Scientist: The target is the ribosomal silencing factor RsfS from Veillonellaceae: MNEMKEVYRIAVQAAYAKKGYDIAVLDMRSTSLMADNFVIVSARNAKQAQAIADNIDEFLKKDGYLVRHKEGYAGGSWILLDAGETVVHIFTEAEREYYGLENVWADVERIPFDGEQYE

The starting nanobody, numbered sequentially along its chain, is: QVQLVETGGGLVQPGGSLKLSCAASGSISSFILMGWYRQAPGKQRELVATMFDDVALMSEDSVKGRFTISRDNAKNTVYLQMNSLKPEDTAVYYCNAVDREDLDVKYWGQGTQVTVSS

Predicted structure:
């Protein structure tokens, strides 16, 4: 079991491998009782969002982590993956705009990740 | 089938306070998202504050300490406390909720008018 890996890093890697974009990791420790961070991923459409979710699930399983809950998969416009300390939110670009989430997440502190490998 | 009813809007002077309520016809624990949008005349609807998977997310104004979102699960109600109101807060405030088990199922209230004017 690889206990030293950070779940959000695995999720970010898996999302980039399926062409997820505008990826951010939000530090939720000061605002959430349940999650340490959110991983936010954009997808162009529902099919890509589903592919991203599947790849994240697969990568986490290979490293010994579980997605305990998955919501919104069938619709694909907003998919939630609950991996415990990390919650992944995959939005189509239209759904992300629908909620206006950039306006509220701009003030949430970001956790840096190595984006040069994935950009 | 879930219905959302907003109350608490009205006319208030600058610097005043209002508390908006959004009562749901069902359990609010069944929502992944429940919160407040506003739309001023001629502007796009914008997110003000939401309980997002039990995390309170606030707009820039709410982060500056003027607005607070809270909920009462026993009353199936989400609140928006608005303090130090400014004329630019004038808008129709809408309650929105998204079902936890089906994120494509969304609910909107009819809105409540907030007017900040001397």
């Amino acid at each position: 079991m690889n206990e030293m890996k950070e779940v959000y890093r695995i999720a970010v890697q898996a999302a980039y491998a399926k062409k997820g974009y505008d990826i951010a990791v939000l530090d939720m420790r000061s605002t959430s009782l349940m999650a340490d961070n959110f991983v936010i991923v954009s997808a162009r459409n529902a099919k890509q969002a589903q592919a991203i979710a599947d790849n994240i699930d697969e990568f986490l399983k290979k490293d010994g982590y579980l997605v305990r809950h998955k919501e919104g998969y069938a619709g694909g416009s907003w998919i939630l993956l609950d991996a415990g300390e990390t919650v992944v939110h995959i939005f189509t670009e239209a759904e992300r705009e629908y909620y206006g989430l950039e306006n509220v997440w701009a003030d949430v502190e970001r956790i840096p990740f190595d984006g040069e490998q994935y950009e | 089938q879930v219905q959302l009813v907003e109350t608490g809007g009205g006319l208030v002077q600058p610097g005043g306070s209002l508390k908006l309520s959004c009562a749901a016809s069902g359990s609010i624990s069944s929502f992944i998202l429940m919160g407040w949008y506003r739309q001023a005349p001629g502007k796009q609807r914008e997110l003000v504050a939401t309980m997002f998977d039990d995390v309170a997310l606030m707009s820039e104004d709410s982060v500056k300490g003027r607005f607070t979102i809270s909920r009462d699960n026993a009353k199936n109600t989400v609140y928006l406390q608005m303090n130090s109101l400014k004329p630019e807060d004038t808008a129709v405030y809408y309650c929105n909720a998204v079902d936890r088990e089906d994120l494509d199922v969304k609910y909107w209230g009819q809105g409540t008018q907030v007017t900040v004017s001397s």

Colleague: Every structure and binding effect here is computed rather than measured.

Scientist: Is L33P in the binder's CDR1 harmful or helpful to the complex?

Colleague: Harmful, by prediction. Leucine rests against the target's W78 and Y99, and with proline the binder has no reliable placement. Proline probably shortens that nonpolar reach and constrains the backbone.

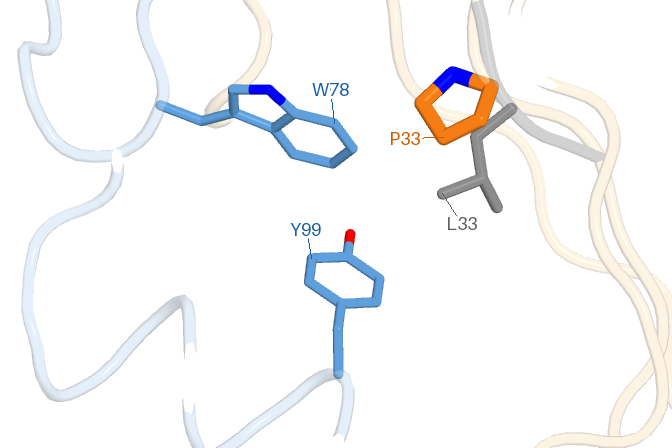
L33P is shown with the old side chain in gray, the new one in orange and the target's W78 and Y99 in blue. These views use one predicted model apiece and draw its polar contacts as dashes; the discussion ignores those that don't recur across predictions.

Scientist: Suppose someone swaps in D104Y, in CDR3. Is that an upgrade?

Colleague: No, a predicted downgrade. Aspartate only grazes the target's G75 and S77, yet tyrosine leaves the pose uncertain. Such faint contacts don't explain the loss.

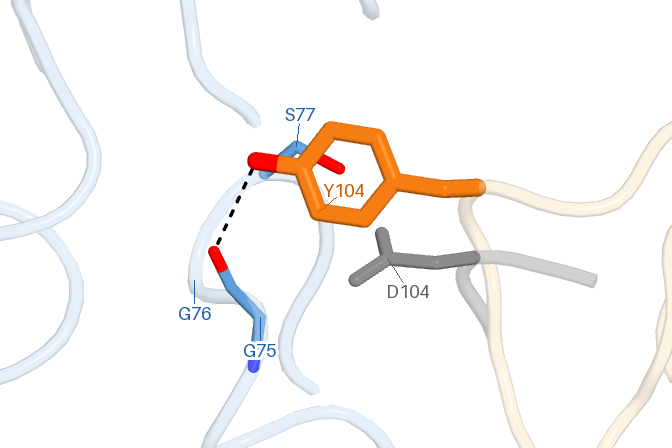
D104Y is shown with the target's G75, G76 and S77.

Scientist: Would D53R/L57Y/M58E in CDR2 make binding worse or better?

Colleague: Worse, in the prediction, with no dependable pose. The original L57 lies against the target's V104 and W105, while D53 and M58 just brush its V87 and V104, respectively. The variant adds bulk and alters charge together, so no one substitution can be blamed.

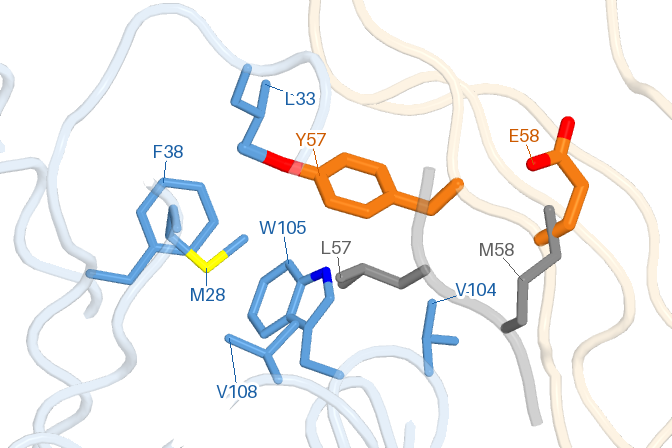
L57Y and M58E are shown with target residues including F38, V104 and W105.

Scientist: Does L33M harm or help?

Colleague: It is predicted to help, and becomes the running best. Methionine keeps leucine's contacts with the target's W78 and Y99. Elsewhere, the binder's L47 gains the target's L101, while its L57 loses W105. A flexible, unbranched nonpolar chain may settle more easily against those aromatic rings.

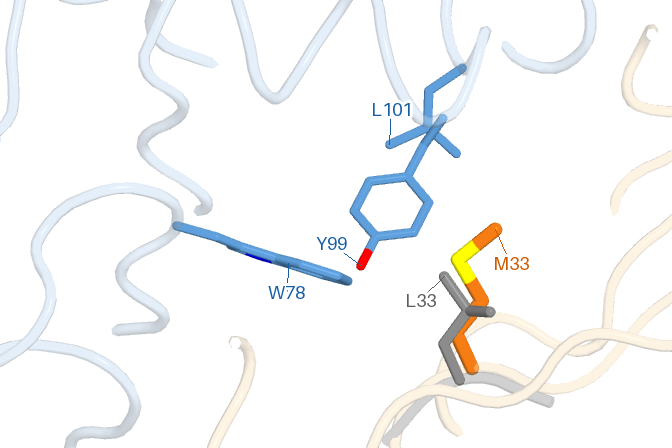
L33M is shown with the target's W78, Y99 and L101.

Scientist: With M33 in place, is K106Y in CDR3 an upgrade?

Colleague: No, more of a wash computationally, so lysine stays. It forms a salt bridge with the target's E95, lies along Y98 and Y99, and hydrogen-bonds to Y99. Tyrosine keeps only the Y98 contact, so perhaps ring against ring makes up for the rest.

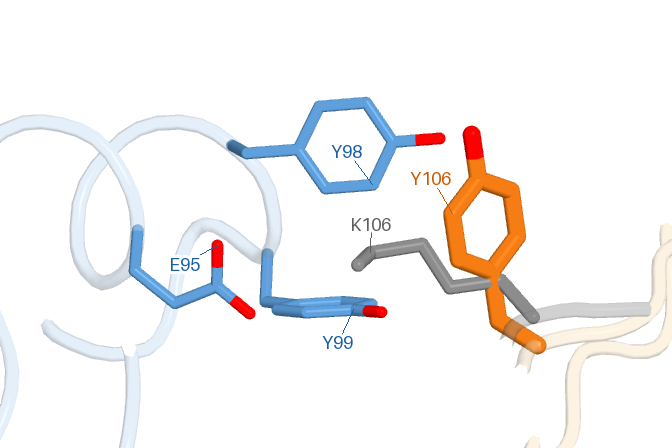
K106Y is shown with the target's E95, Y98 and Y99.

Scientist: Would F52S in CDR2 make things worse or better?

Colleague: Far worse, as modelled. Phenylalanine nestles among the target's F38, W78, H89, F91 and L101, and with serine no convincing pose emerges. A small polar group probably leaves this largely hydrophobic patch uncovered.

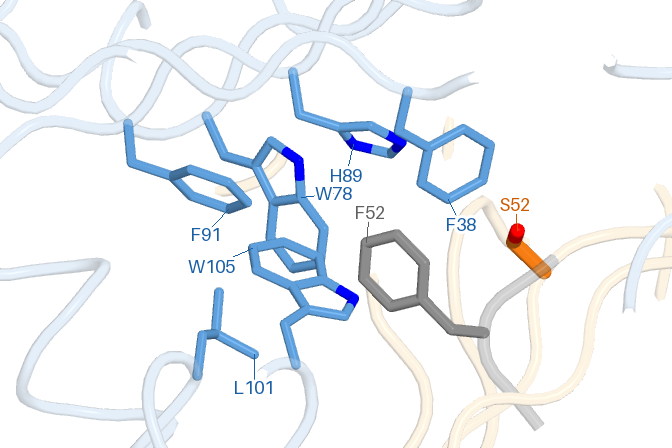
F52S is shown with the target's F38, W78, H89, F91, L101 and W105.

Scientist: Is D104N harmful or helpful?

Colleague: Very harmful, the prediction says. In the running best, aspartate sits near the target's similarly charged E95, whereas asparagine is neutral and hydrogen-bonds to the target's S77. That sounds favorable, so the contacts don't account for the result.

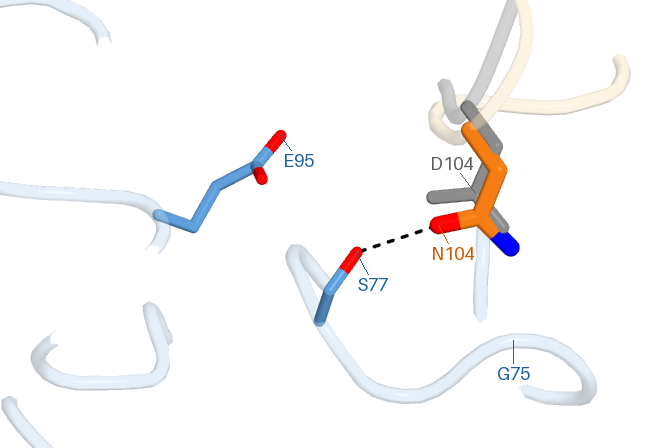
D104N is shown with the target's G75, S77 and E95.

Scientist: Suppose F52V/D54E/K106A goes in. Is that an upgrade?

Colleague: No, a large predicted downgrade. Valine gives up phenylalanine's broad contact and scarcely reaches the target's H89. D54 in CDR2 skims the target's L33 and M34, while glutamate finds no lasting partner. Alanine loses the E95 salt bridge and only grazes the target's Y99. The binder's L57 regains W105, but the combined losses probably outweigh that.

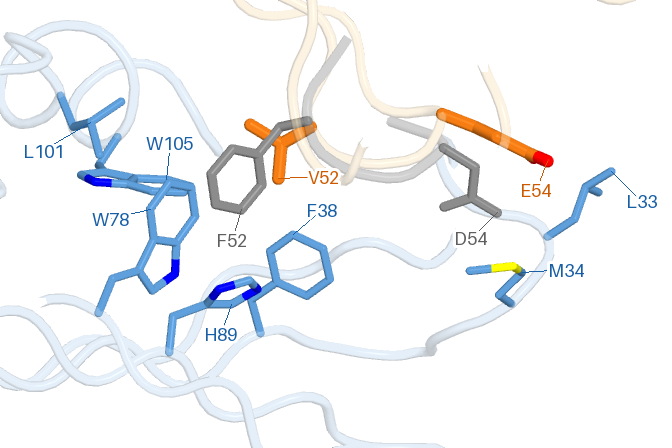
F52V and D54E are shown with target residues including L33, M34, F38, W78 and H89.

Scientist: Would V98L in CDR3 be worse or better?

Colleague: Much worse, by prediction, and the pose becomes unreliable. Valine sits against the target's W78 and Y99. Leucine is also nonpolar but longer, which suggests there is little spare room here.

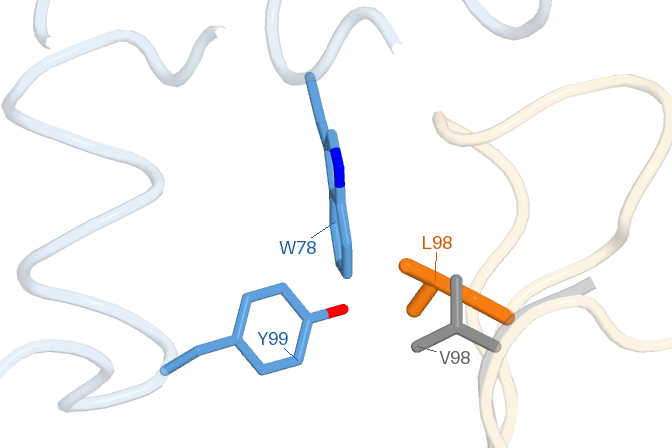
V98L is shown with the target's W78 and Y99.

Scientist: Does L57D harm or help the complex?

Colleague: It is expected to harm it severely. Leucine covers the target's V104, and with aspartate the binder cannot be placed with confidence. A charge is probably costly against that nonpolar helix surface.

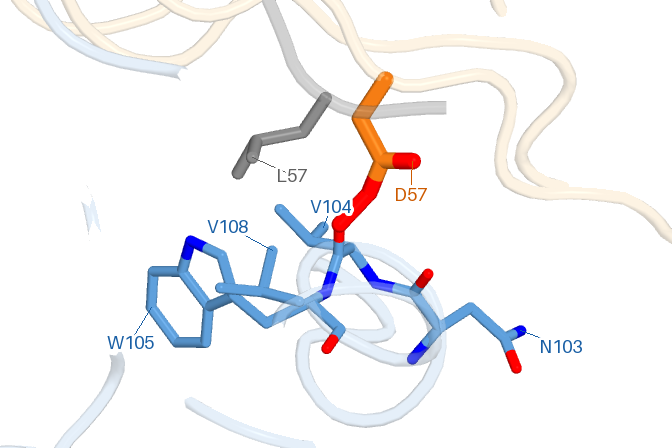
L57D is shown with the target's N103, V104, W105 and V108.

Scientist: Is L103I in CDR3 an upgrade?

Colleague: No, a computed downgrade. Leucine touches the target's E71, G72 and W78, and isoleucine drops E71. The binder's K64 gains a salt bridge to the target's D107, but its L47 and F52 both lose L101. Branching nearer the backbone may shift how the binder sits.

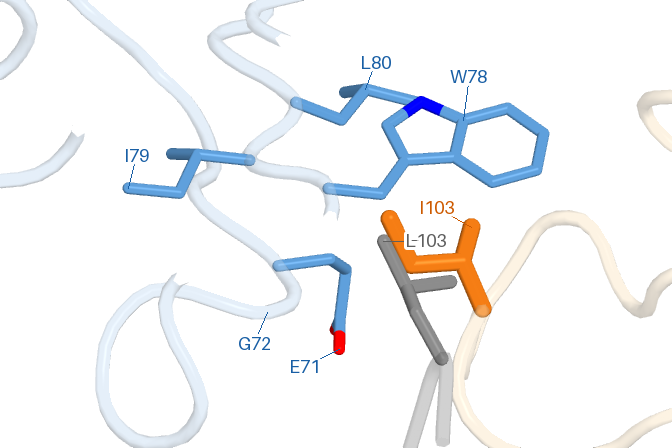
L103I is shown with the target's E71, G72, W78 and L80.

Scientist: Would D99E in CDR3 make binding worse or better?

Colleague: Better, in the prediction, so E99 joins M33 in the running best. Neither aspartate nor the longer glutamate keeps a stable contact with the target, so the contacts leave this gain unexplained.

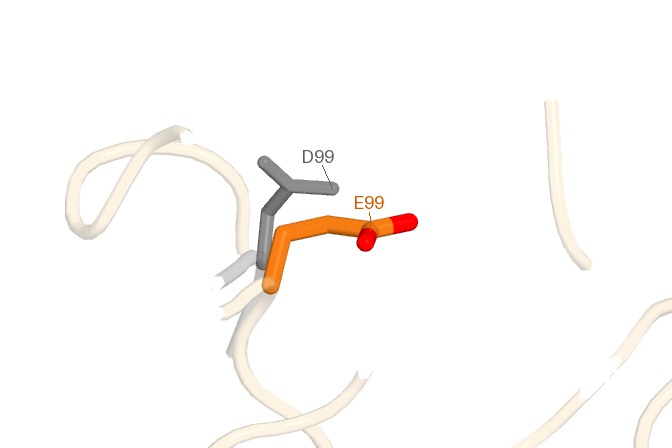
D99E is shown with no target residue near enough to draw.

Scientist: Is I32T in CDR1 harmful or helpful?

Colleague: Strongly harmful, as computed. Isoleucine lies against the target's W78 and L80. Threonine trades both for a hydrogen bond to the target's E71, and the binder's M33 loses its contact with L101. In this setting, the new bond apparently doesn't repay the lost nonpolar contact.

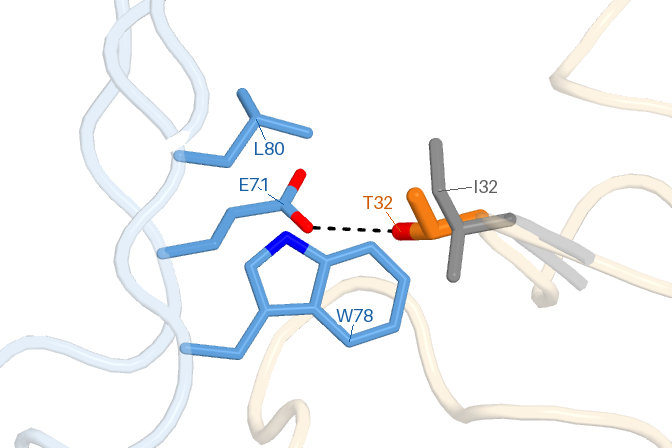
I32T is shown with the target's E71, W78 and L80.

Scientist: Suppose someone swaps in M33I. An upgrade?

Colleague: No, a steep predicted downgrade. Methionine now touches the target's Y99 and L101, while isoleucine touches W78 and Y99. The binder's F52 gains F91 and its D53 gains F38, but its I32 loses L80, L47 loses L101, and D54 loses a hydrogen bond to the target's S32. Unlike leucine and methionine, isoleucine branches next to the backbone, which may unsettle the fit.

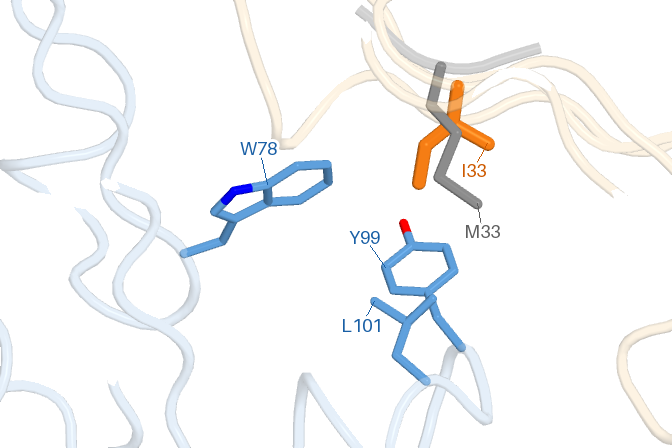
M33I is shown with the target's W78, Y99 and L101.

Scientist: Would R100K in CDR3 be worse or better?

Colleague: Neither, by prediction, so arginine stays. It lightly touches the target's E71 and L80, and lysine only E71. With the charge kept and so little contact, there is probably little to lose.

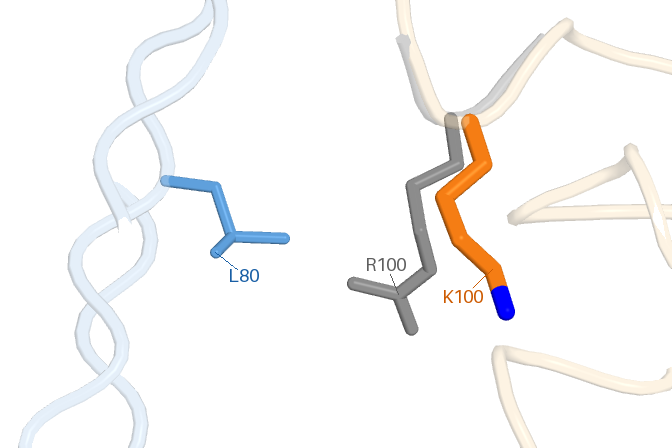
R100K is shown with the target's L80.

Scientist: Does F52Y harm or help?

Colleague: It is predicted to do great harm. Tyrosine keeps the target's F38, W78 and H89 and adds a hydrogen bond to H89, but loses W105. The binder's D54 also loses its hold on the target's S32 and L33 backbone, including hydrogen bonds to both. Making room for the hydroxyl may displace CDR2.

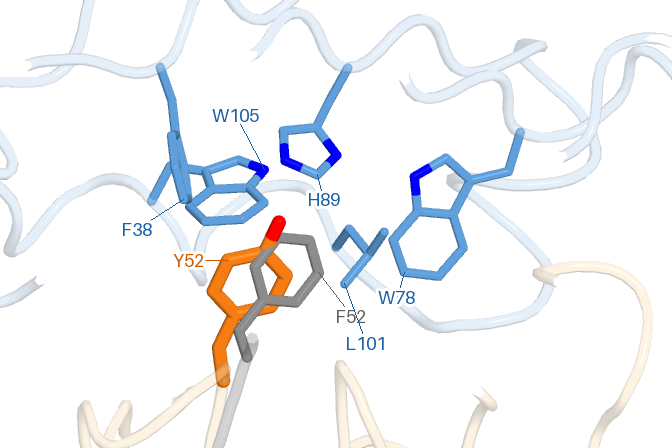
F52Y is shown with the target's F38, W78, H89, L101 and W105.

Scientist: Is S59N in CDR2 an upgrade?

Colleague: No, a major downgrade as modelled. Both side chains merely skim the target's N103 and V104. The binder's D104 gains a hydrogen bond to S77, but its I32 loses W78, L47 loses L101, and D54 loses its close fit against S32. The damage seems indirect, and the local contacts don't reveal its cause.

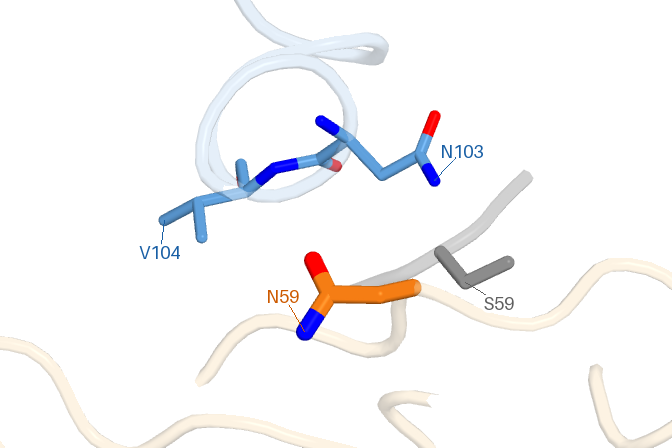
S59N is shown with the target's N103 and V104.

Scientist: Would M33N make binding worse or better?

Colleague: Far worse, by prediction, with no trustworthy pose. A short polar amide is probably a poor replacement for methionine against the target's Y99 and L101.

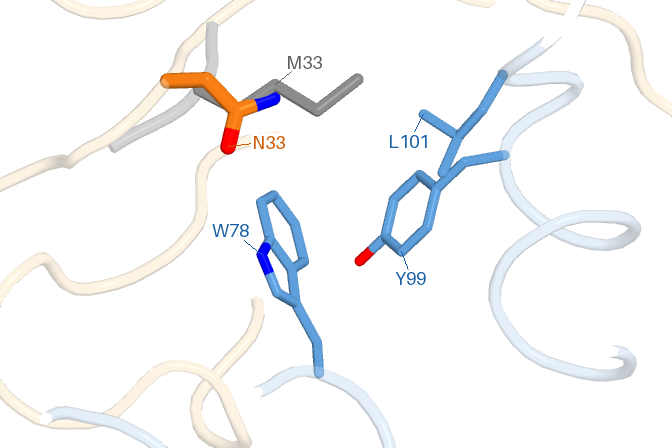
M33N is shown with the target's W78, Y99 and L101.

Scientist: Is I32T/F52I/M58I harmful or helpful?

Colleague: Helpful, the prediction says, and it becomes the running best. T32 loses the target's L80 and hydrogen-bonds to E71, but this time keeps W78. I52 retains only W78 from phenylalanine's patch. M58 brushes the target's N103, V104 and D107, and I58 only V104.

Elsewhere, the binder's R100 gains a salt bridge to the target's E71, and its E101 makes backbone hydrogen bonds with E71 and G72. Its M33 loses L101, and its V55 loses the target's T31 and S32. Since I32T alone is strongly unfavorable, the substitutions seem to depend on their setting, perhaps together letting CDR3 settle against E71. None can take the credit individually.

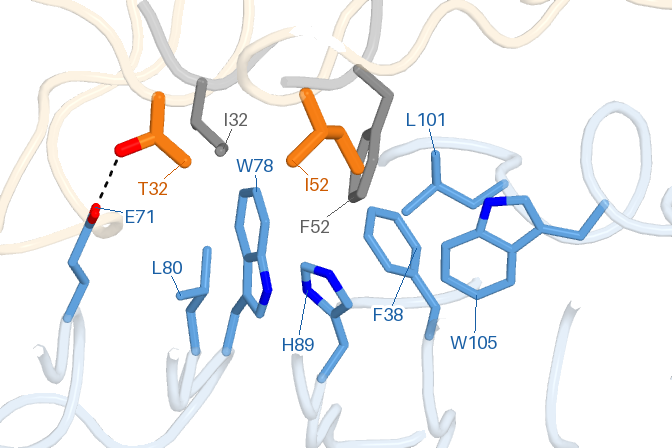
F52I and I32T are shown with target residues including F38, E71, W78, L80 and H89.

Scientist: Which design comes out best overall?

Colleague: That variant, carrying I32T/L33M/F52I/M58I/D99E. It is predicted to bind far better than the start, with a confidently modelled interface. Its sequence is: QVQLVETGGGLVQPGGSLKLSCAASGSISSFTMMGWYRQAPGKQRELVATMIDDVALISEDSVKGRFTISRDNAKNTVYLQMNSLKPEDTAVYYCNAVEREDLDVKYWGQGTQVTVSS

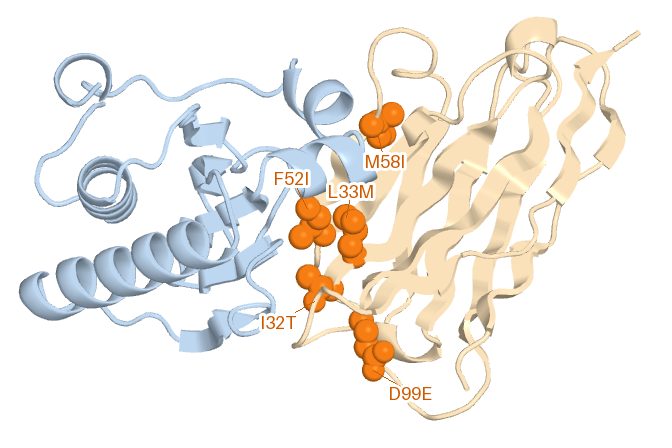
The final complex is shown with the target in pale blue, the binder in pale orange and side chains that differ from the start as orange spheres.

Scientist: What does this target want from a binder?

Colleague: The predictions favor close nonpolar cover for the target's W78 and Y99. On the binder, that means flexible methionine at 33, compact valine at 98 and leucine at 103. Position 52 takes phenylalanine, or isoleucine in the company of T32 and I58. The binder's L47 and L57 cover the target's helix around V104, and its V55 meets M28 and F38.

Polar contacts surround this core. The binder's T32, R100 and E101 backbone engage the target's E71, and its D54 holds S32 and the L33 backbone. Its framework Y37 and W108 hydrogen-bond to the target's Y99 backbone and Y98, respectively. Its K106 pairs with E95, though tyrosine does about as well. Glutamate is favored at binder position 99 despite having no steady contact.

In the binder, the predictions disfavor proline, isoleucine or asparagine at 33, serine or tyrosine at 52, aspartate at 57, leucine at 98, isoleucine at 103 and threonine at 32 on its own. They also favor keeping S59 and D104, however slight their contacts look. An added hydrogen bond is no guarantee of stronger predicted binding, especially when it costs nonpolar contact.